The surface that this nanobody covers on a bacterial chorismate mutase consists of two helical stretches and the loop that joins them. The helices present leucines and a methionine among charged and polar side chains, while the loop offers a tryptophan. All structures and outcomes here are computed rather than measured, so each verdict on binding is a prediction drawn from a model of the interface.

The target sequence is: MNSIKHIQNALDELDAEVQTILANWDIPLNEKDNLMLPILQQKKVLTQTLEDLTYLKNNPPKPNQPCGISKYRND

The starting nanobody is: QVQLVESGGGLVQAGGSLRLSCAASGRTDGIGAMGWFRQAPGKEREFVAVVYWKFRITDYAHSVKGRFTISRDNAKNTVYLQMNSLKPEDTAVYYCAVRVRLSPTDSESYWGQGTQVTVSS

In silico complex, binder last:
Amino acid sequence: MNSIKHIQNALDELDAEVQTILANWDIPLNEKDNLMLPILQQKKVLTQTLEDLTYLKNNPPKPNQPCGISKYRND
Amino acid sequence: QVQLVESGGGLVQAGGSLRLSCAASGRTDGIGAMGWFRQAPGKEREFVAVVYWKFRITDYAHSVKGRFTISRDNAKNTVYLQMNSLKPEDTAVYYCAVRVRLSPTDSESYWGQGTQVTVSS
């Protein structure tokens, strides 16, 4: 839960940075490319992480059961 | 040298819709972005929307987000601005702009003559 919210907040901030760069018509296009590319790469990584965590939240692993073999061998 | 031809402006009632178009011609290799700006009487020109070629990204001014949609014709150097739920404060001259790569370090902008959009209350 907390990690999903933090990742979503980070994605929102990266979106805002891209929007600021795009709206500034004074920045040369090659400079915009250089500024945006690492941001877009980070968004891709965080988007995948968010998808993975959302899947685990919606499909939690089942609890492990105690191993009965250890009890038998210890007896 | 790039020429821009804008169309689609006019008078519309509040709540109505208009669709602007802007076609680029001339030396259009190297176009990296096209977009729209607007200028209301007594105000500075402000950003409205942009489409960026390289990353296929669009962006909007906060005041129009959710109401306006910029789109690109894949086969042409043409962009459209679909303006829905128009308000009197959207009244302005709308300018198309294009940003062109001239070299690895230089870019240049070209602007249309503007098209008037008037939204009556």
């Amino acid at each position: 839960m907390n990690s999903i919210k933090h990742i979503q907040n980070a994605l929102d901030e990266l979106d805002a940075e891209v929007q600021t760069i795009l709206a500034n018509w004074d920045i040369p296009l090659n400079e915009k490319d250089n500024l945006m590319l690492p941001i877009l790469q980070q968004k891709k990584v965080l988007t995948q992480t968010l998808e993975d965590l959302t899947y685990l939240k919606n499909n939690p692993p089942k609890p492990n059961q105690p191993c009965g073999i250890s009890k038998y061998r210890n007896d | 040298q790039v020429q821009l031809v804008e169309s689609g402006g006019g008078l519309v009632q509040a709540g109505g819709s208009l669709r602007l178009s802007c076609a680029a011609s001339g030396r259009t290799d190297g176009i990296g972005a096209m977009g729209w700006f607007r200028q209301a009487p007594g105000k500075e020109r402000e950003f409205v929307a942009v489409v960026y070629w390289k990353f296929r990204i669009t962006d909007y001014a906060h005041s129009v987000k959710g109401r306006f949609t910029i789109s690109r014709d894949n086969a042409k150097n043409t962009v459209y601005l679909q303006m829905n739920s128009l308000k009197p404060e959207d009244t302005a001259v709308y300018y198309c702009a294009v940003r062109v790569r001239l070299s690895p370090t230089d870019s240049e902008s070209y602007w249309g003559q503007g098209t008037q959009v008037t939204v009556s209350s």

Residues are numbered sequentially along each chain, without an antibody numbering scheme. In the starting model, the nanobody's second binding loop, CDR2, lies across the helices, and CDR3 runs beside the target's Pro28, Leu29 and Asn30. The target's Trp25 sits among residues from the framework and all three binding loops. Each candidate is made from the best design so far, called the incumbent, and is compared with it.

The first candidate has glutamate in place of Tyr52 in CDR2 and methionine in place of Val98 in CDR3. Tyr52 rests against the target's Leu22, Leu29, Lys32 and Met36 and hydrogen-bonds to Asp33 and the Leu29 backbone, whereas Val98 only grazes Trp25. The pair is predicted to be damaging. The nanobody docks differently, with Glu52 against the target's Thr49 and Leu53, near the like charge of the target's Asp52, and Met98 just reaching Leu56. Losing the aromatic ring may undermine the original arrangement, although the two effects cannot be separated.

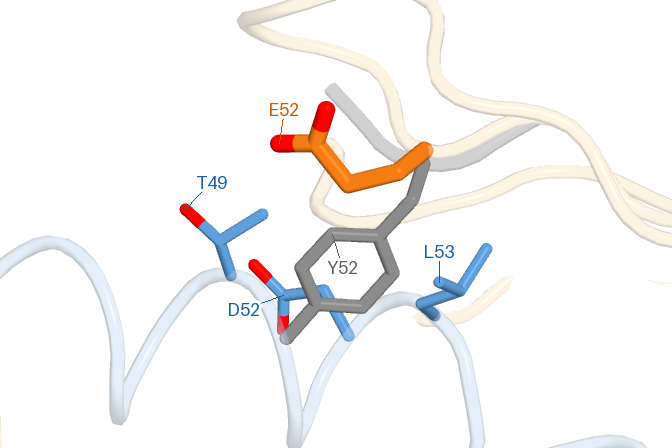
Glutamate (orange) in place of Tyr52 (gray), with the old binder laid onto the new pose and the target's Thr49, Asp52 and Leu53 in blue. Dashes in these pictures mark polar contacts in a single prediction; the text goes by what most predictions agree on, which may be fewer bonds.

Next come aspartate in place of Tyr52 and methionine in place of Arg99. The tyrosine spans both helices, and the arginine, in CDR3, lies against the target's Trp25 and Leu29 while hydrogen-bonding to the Ile27 backbone. This combination is predicted to be severely damaging. No reliable docking emerges, so the new contacts are unknown, but a short, charged side chain seems ill suited to the largely nonpolar patch under Tyr52.

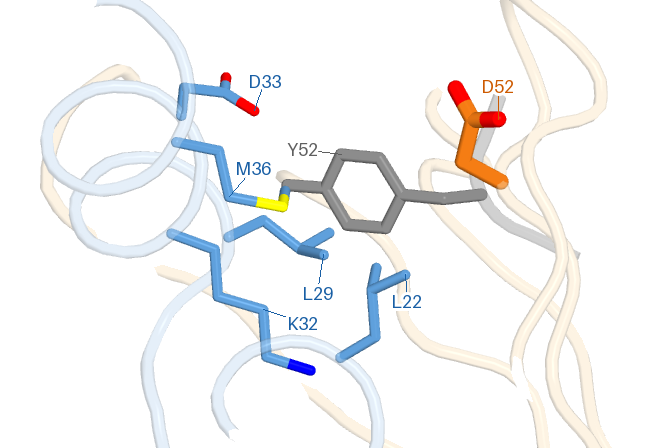
Aspartate in place of Tyr52, laid onto the earlier pose beside the target's Leu22, Leu29, Lys32, Asp33 and Met36.

The third candidate puts tyrosine in place of Asp59, a CDR2 residue touching the target's Gln19 and Leu22. It is predicted to be damaging, and the starting design remains the incumbent. The ring keeps both neighbors, adds Asp15 and Val18, and hydrogen-bonds to Lys43 and to the side chain and backbone of Asp15. These richer contacts do not explain the result.

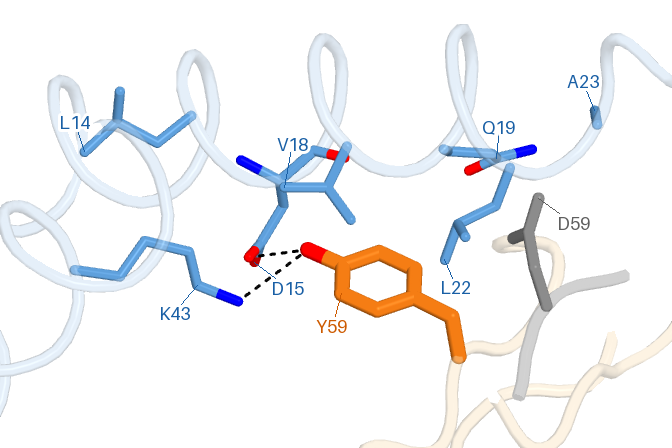
Tyrosine in place of Asp59, with the target's Asp15, Val18, Gln19, Leu22 and Lys43.

Threonine in place of Ala33 is then paired with tryptophan in place of Tyr52. The alanine, in CDR1, touches the target's Trp25, and the tyrosine covers the patch around Leu22 and Leu29. The prediction is strongly damaging, and the model cannot place the nanobody with confidence. Both side chains grow, so crowding at either site is a plausible cause.

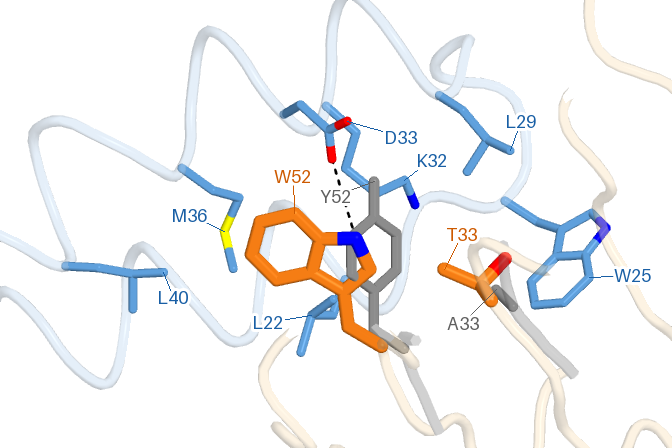
Tryptophan in place of Tyr52 and threonine in place of Ala33, with the target's Leu22, Trp25, Leu29, Asp33 and Met36.

In CDR3, the fifth candidate carries leucine in place of Ser107 and valine in place of Ser109. Ser107 meets the target's Pro28 and Leu29 and hydrogen-bonds to the Leu29 backbone; Ser109 only brushes Trp25. Together the substitutions are predicted to be highly damaging. The binding geometry is left uncertain, but a leucine side chain cannot make the serine's hydrogen bond, which may contribute.

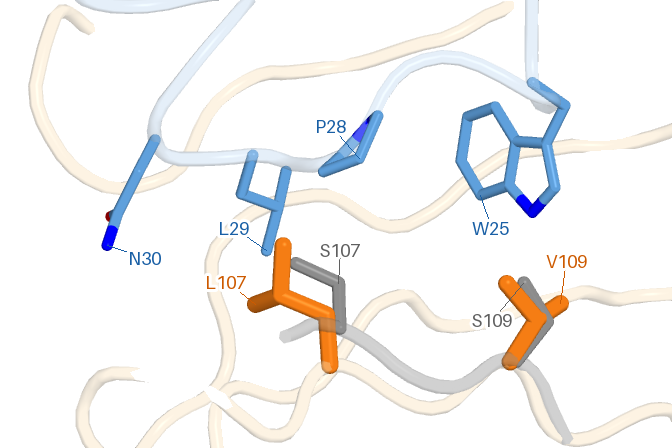
Leucine in place of Ser107 and valine in place of Ser109, laid onto the earlier pose near the target's Trp25, Pro28, Leu29 and Asn30.

The sixth candidate combines tyrosine in place of Asp59 with methionine in place of Arg99. The aspartate touches the target's Gln19 and Leu22, and the arginine touches Trp25, Leu29 and the Ile27 backbone. This pairing is predicted to be advantageous and becomes the incumbent. Tyr59 lies along Asp15, Val18, Gln19 and Leu22, hydrogen-bonding to Asp15 and Lys43. Met99 gives up the backbone bond but nestles among Trp25, Pro28, Leu29 and Lys32. Elsewhere, the binder's Phe47 gains contact with Gln19, while its Arg101 and Pro104 lose hydrogen bonds to Asn30.

Since Tyr59 alone is unfavorable, methionine makes the difference in this background, probably because a flexible, uncharged chain suits the space between tryptophan and leucine. Whether it would help without Tyr59 is unknown.

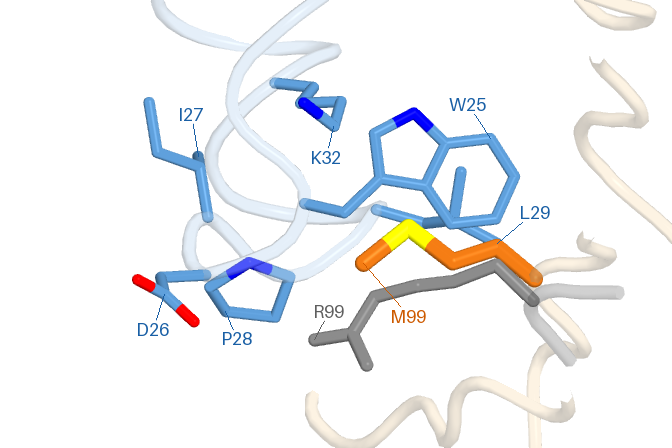
Methionine in place of Arg99, with the target's Trp25, Ile27, Pro28, Leu29 and Lys32.

On this new background, aspartate in place of Tyr52 is tried alone. Here the tyrosine touches the target's Leu22, Leu29 and Lys32 and hydrogen-bonds to the side chain and backbone of Asp33. The substitution is predicted to be damaging. Those contacts disappear, the new carboxylate sits near that of Asp33, and the binder's Met99 loses touch with Pro28. Lost packing and charge repulsion probably both count against it.

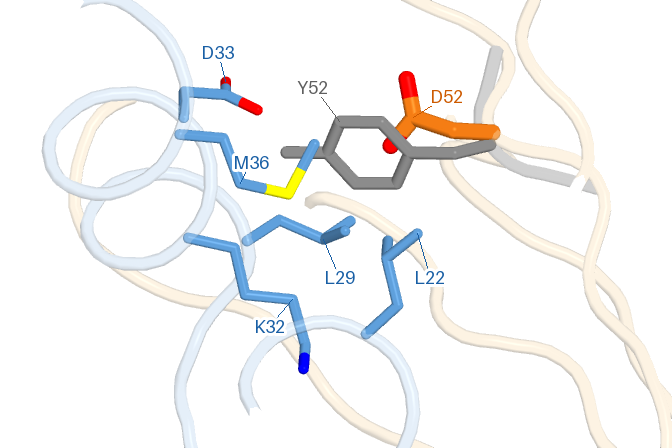
Aspartate in place of Tyr52, among the target's Leu22, Leu29, Lys32, Asp33 and Met36.

The eighth candidate has phenylalanine in place of Tyr52, which bonds to the target's Asp33, and aspartate in place of Ser109, at the edge of Trp25. A severely damaging effect is predicted, with no dependable model of the complex. Removing the tyrosine hydroxyl could be responsible, as could bringing a charge beside the tryptophan.

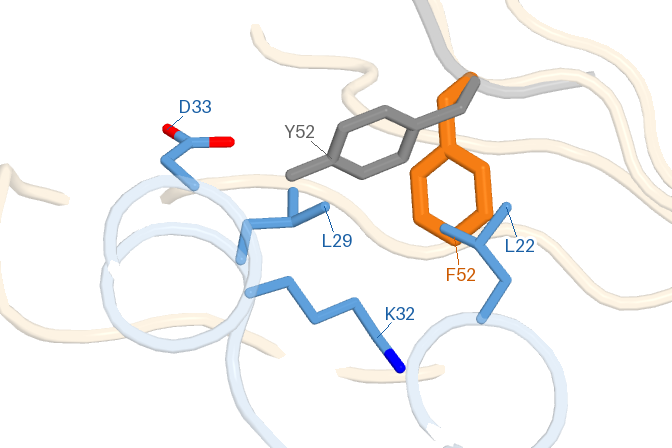
Phenylalanine in place of Tyr52, laid onto the earlier pose with the target's Leu22, Leu29, Lys32 and Asp33.

Leucine in place of Gly32 alters a CDR1 position that scarcely reaches the target's Leu29. This single substitution is predicted to be very damaging, and the nanobody finds no convincing orientation. Glycine takes little room and allows unusual backbone angles, and the loop may depend on either property.

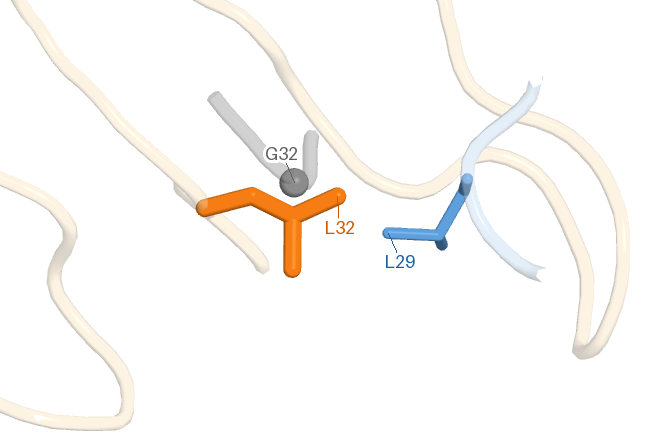
Leucine in place of Gly32, near the target's Leu29.

The tenth candidate puts glycine in place of Ala97 and threonine in place of Ser109, both in CDR3. The alanine presses on the target's Trp25, which the serine only skims. The change is predicted to be advantageous, and both substitutions pass into the incumbent. Thr109 now sits against Trp25, Gly97 hardly meets it, and the binder's Ala33 no longer packs there. Removing one methyl group and adding another may seat the tryptophan more comfortably, though neither substitution can be credited alone.

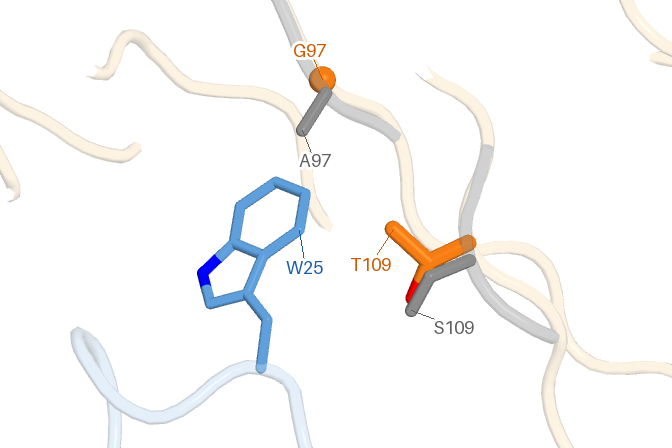
Threonine in place of Ser109 and glycine in place of Ala97, around the target's Trp25.

Aspartate in place of Gly32 follows, the glycine still making only glancing contact with the target's Leu29. The predicted effect is strongly damaging. Aspartate adds no real contact, while the binder's Tyr52 loses the Met36 packing and Leu29 backbone bond it has in the incumbent, and Tyr59 loses its bond to Lys43. These indirect losses suggest that a side chain at position 32 disturbs the seating of CDR2.

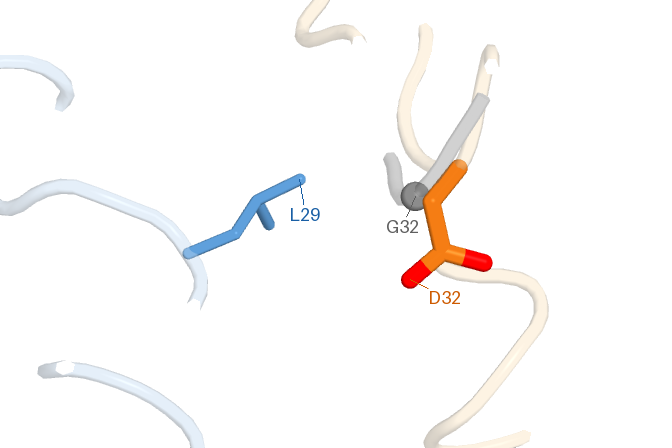
Aspartate in place of Gly32, near the target's Leu29.

The twelfth candidate has alanine in place of Pro104, a CDR3 residue on the fringe of the target's Asn30. It is predicted to be tolerated, leaving binding essentially unchanged, and the incumbent is kept. Alanine is just as marginal a neighbor of Asn30, so the proline ring appears to contribute little.

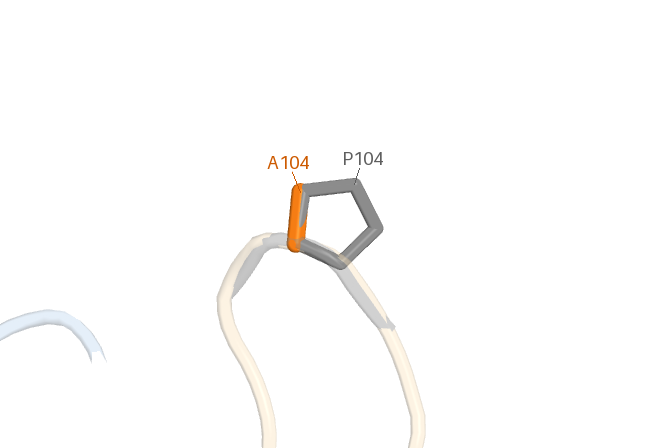
Alanine in place of Pro104, with no target residue close enough to be drawn.

Serine in place of Gly32 is next combined with arginine in place of Ser107. The glycine lies just within reach of the target's Leu29, while Ser107 touches that residue and bonds to its backbone. The two are predicted to be highly damaging, and no trustworthy complex results. Losing the glycine might suffice, given the other substitutions there, but the long, positive arginine may also fit poorly.

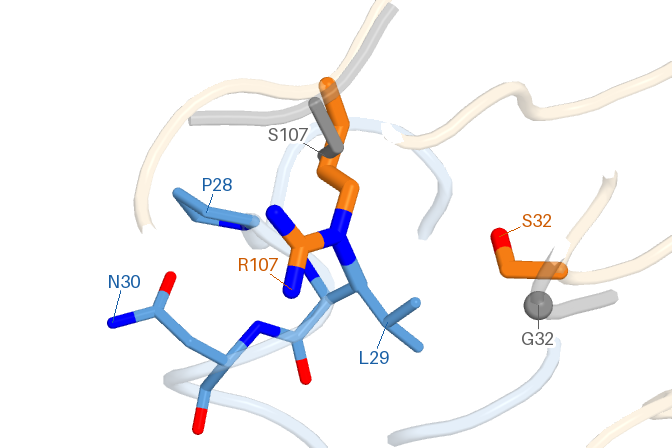
Arginine in place of Ser107 and serine in place of Gly32, with the target's Pro28, Leu29 and Asn30.

The fourteenth candidate carries aspartate in place of Ser107, the hydrogen-bond partner of the target's Leu29 backbone. This is predicted to be advantageous, and Asp107 joins the incumbent. It preserves the bond and rests against both Pro28 and Leu29, although the binder's Met99 loses contact with Pro28. Leu29 lies where the loop gives way to a helix. The start of a helix exposes backbone NH groups and carries a partial positive charge, so a small, negative acceptor is likely to suit it.

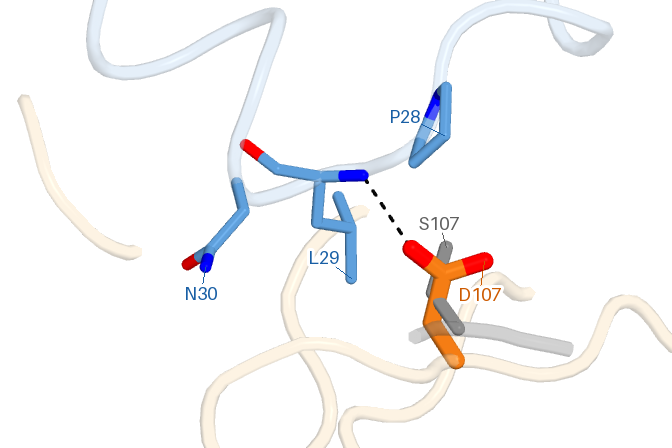
Aspartate in place of Ser107, beside the target's Pro28, Leu29 and Asn30.

Another CDR3 candidate has tryptophan in place of Met99 and histidine in place of Thr105. The methionine lies among the target's Trp25, Leu29 and Lys32, and the threonine has only faint contact with Asn30. The outcome is predicted to be severely damaging, with the docking unresolved. A rigid indole may be too large for the methionine's space, though a role for the histidine cannot be excluded.

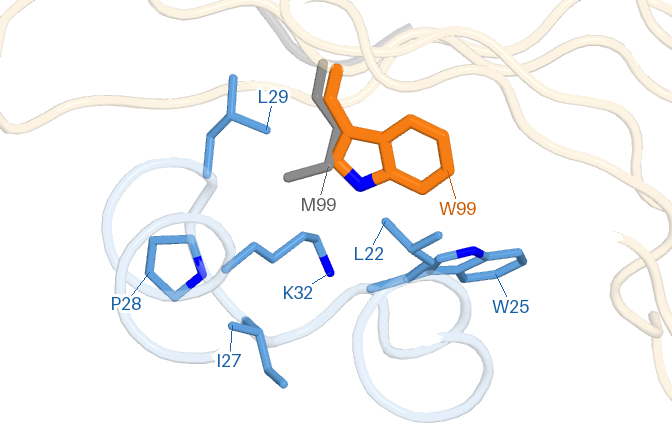
Tryptophan in place of Met99, with the target's Leu22, Trp25, Pro28, Leu29 and Lys32.

Methionine in place of Asp107 changes the residue that touches the target's Pro28 and Leu29 and bonds to the Leu29 backbone. It is predicted to be very damaging. Methionine spreads over Pro28, Leu29 and Asn30 but loses the hydrogen bond. Wider packing apparently cannot replace a polar partner for the end of the helix.

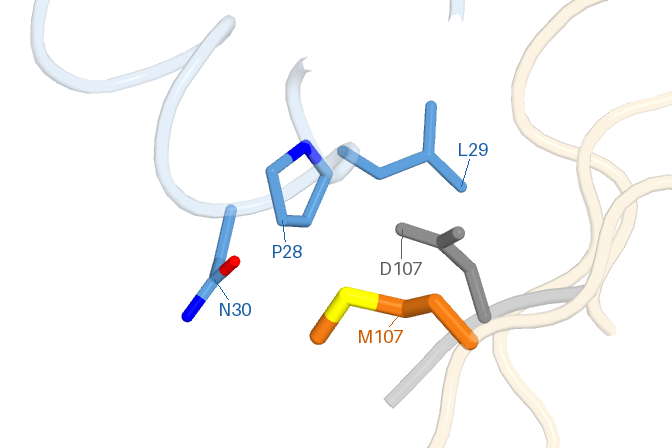
Methionine in place of Asp107, beside the target's Pro28, Leu29 and Asn30.

The seventeenth candidate puts phenylalanine in place of both Tyr52 and Tyr59. Besides packing on the helices, Tyr52 hydrogen-bonds to the target's Asp33 and Leu29 backbone, and Tyr59 to Asp15 and Lys43. Removing both hydroxyls is predicted to be strongly damaging. The rings keep their packing, except that between position 52 and Met36, but all these hydrogen bonds vanish. At least one hydroxyl therefore seems important, although the pair does not reveal which.

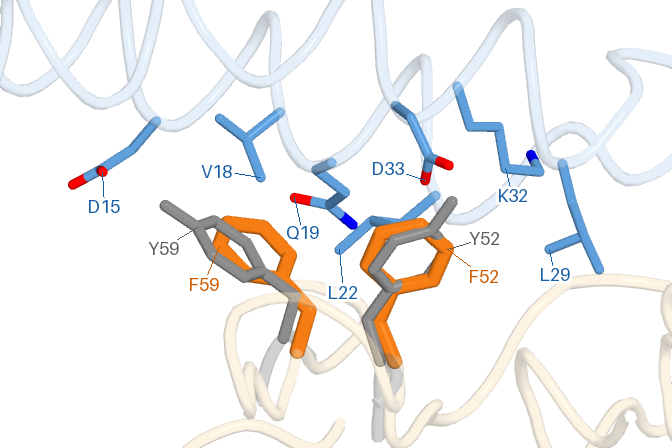
Phenylalanine in place of Tyr52 and Tyr59, with the target's Asp15, Val18, Gln19, Leu22, Leu29, Lys32 and Asp33.

The best design overall is the fourteenth candidate, which carries Tyr59, Gly97, Met99, Asp107 and Thr109. Its interface is modeled with confidence, and it is predicted to bind far better than the starting nanobody.

Its sequence is: QVQLVESGGGLVQAGGSLRLSCAASGRTDGIGAMGWFRQAPGKEREFVAVVYWKFRITYYAHSVKGRFTISRDNAKNTVYLQMNSLKPEDTAVYYCGVMVRLSPTDDETYWGQGTQVTVSS

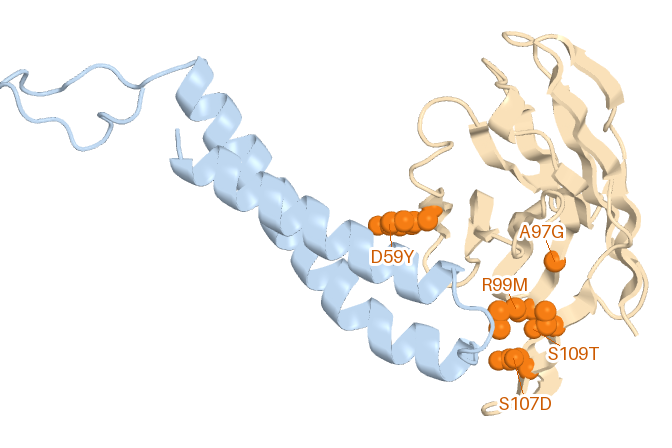
The whole final complex, with the target pale blue, the binder pale orange and the side chains that differ from the start as orange spheres.

Against this target, the predictions favor a binder that covers the helices with aromatic side chains while satisfying nearby polar groups. Tyr52 is central, and Tyr59 is favored when accompanied by Met99. The binder's Phe55 and Ile57 add nonpolar cover, and its Lys54 and Arg101 form salt bridges with the target's Asp33, though these positions are untested. Around the target's Trp25, the preferred lining is flexible Met99 and the Gly97 and Thr109 pair, alongside the framework's Phe37 and Trp111. Position 107 is best served by a short hydrogen-bond acceptor, especially aspartate, facing the target's Leu29 backbone, while position 104 accepts alanine as well as proline. The predictions argue against adding a side chain at Gly32, placing an acid at position 52, stripping both tyrosine hydroxyls, or trading the hydrogen bond at position 107 for nonpolar bulk.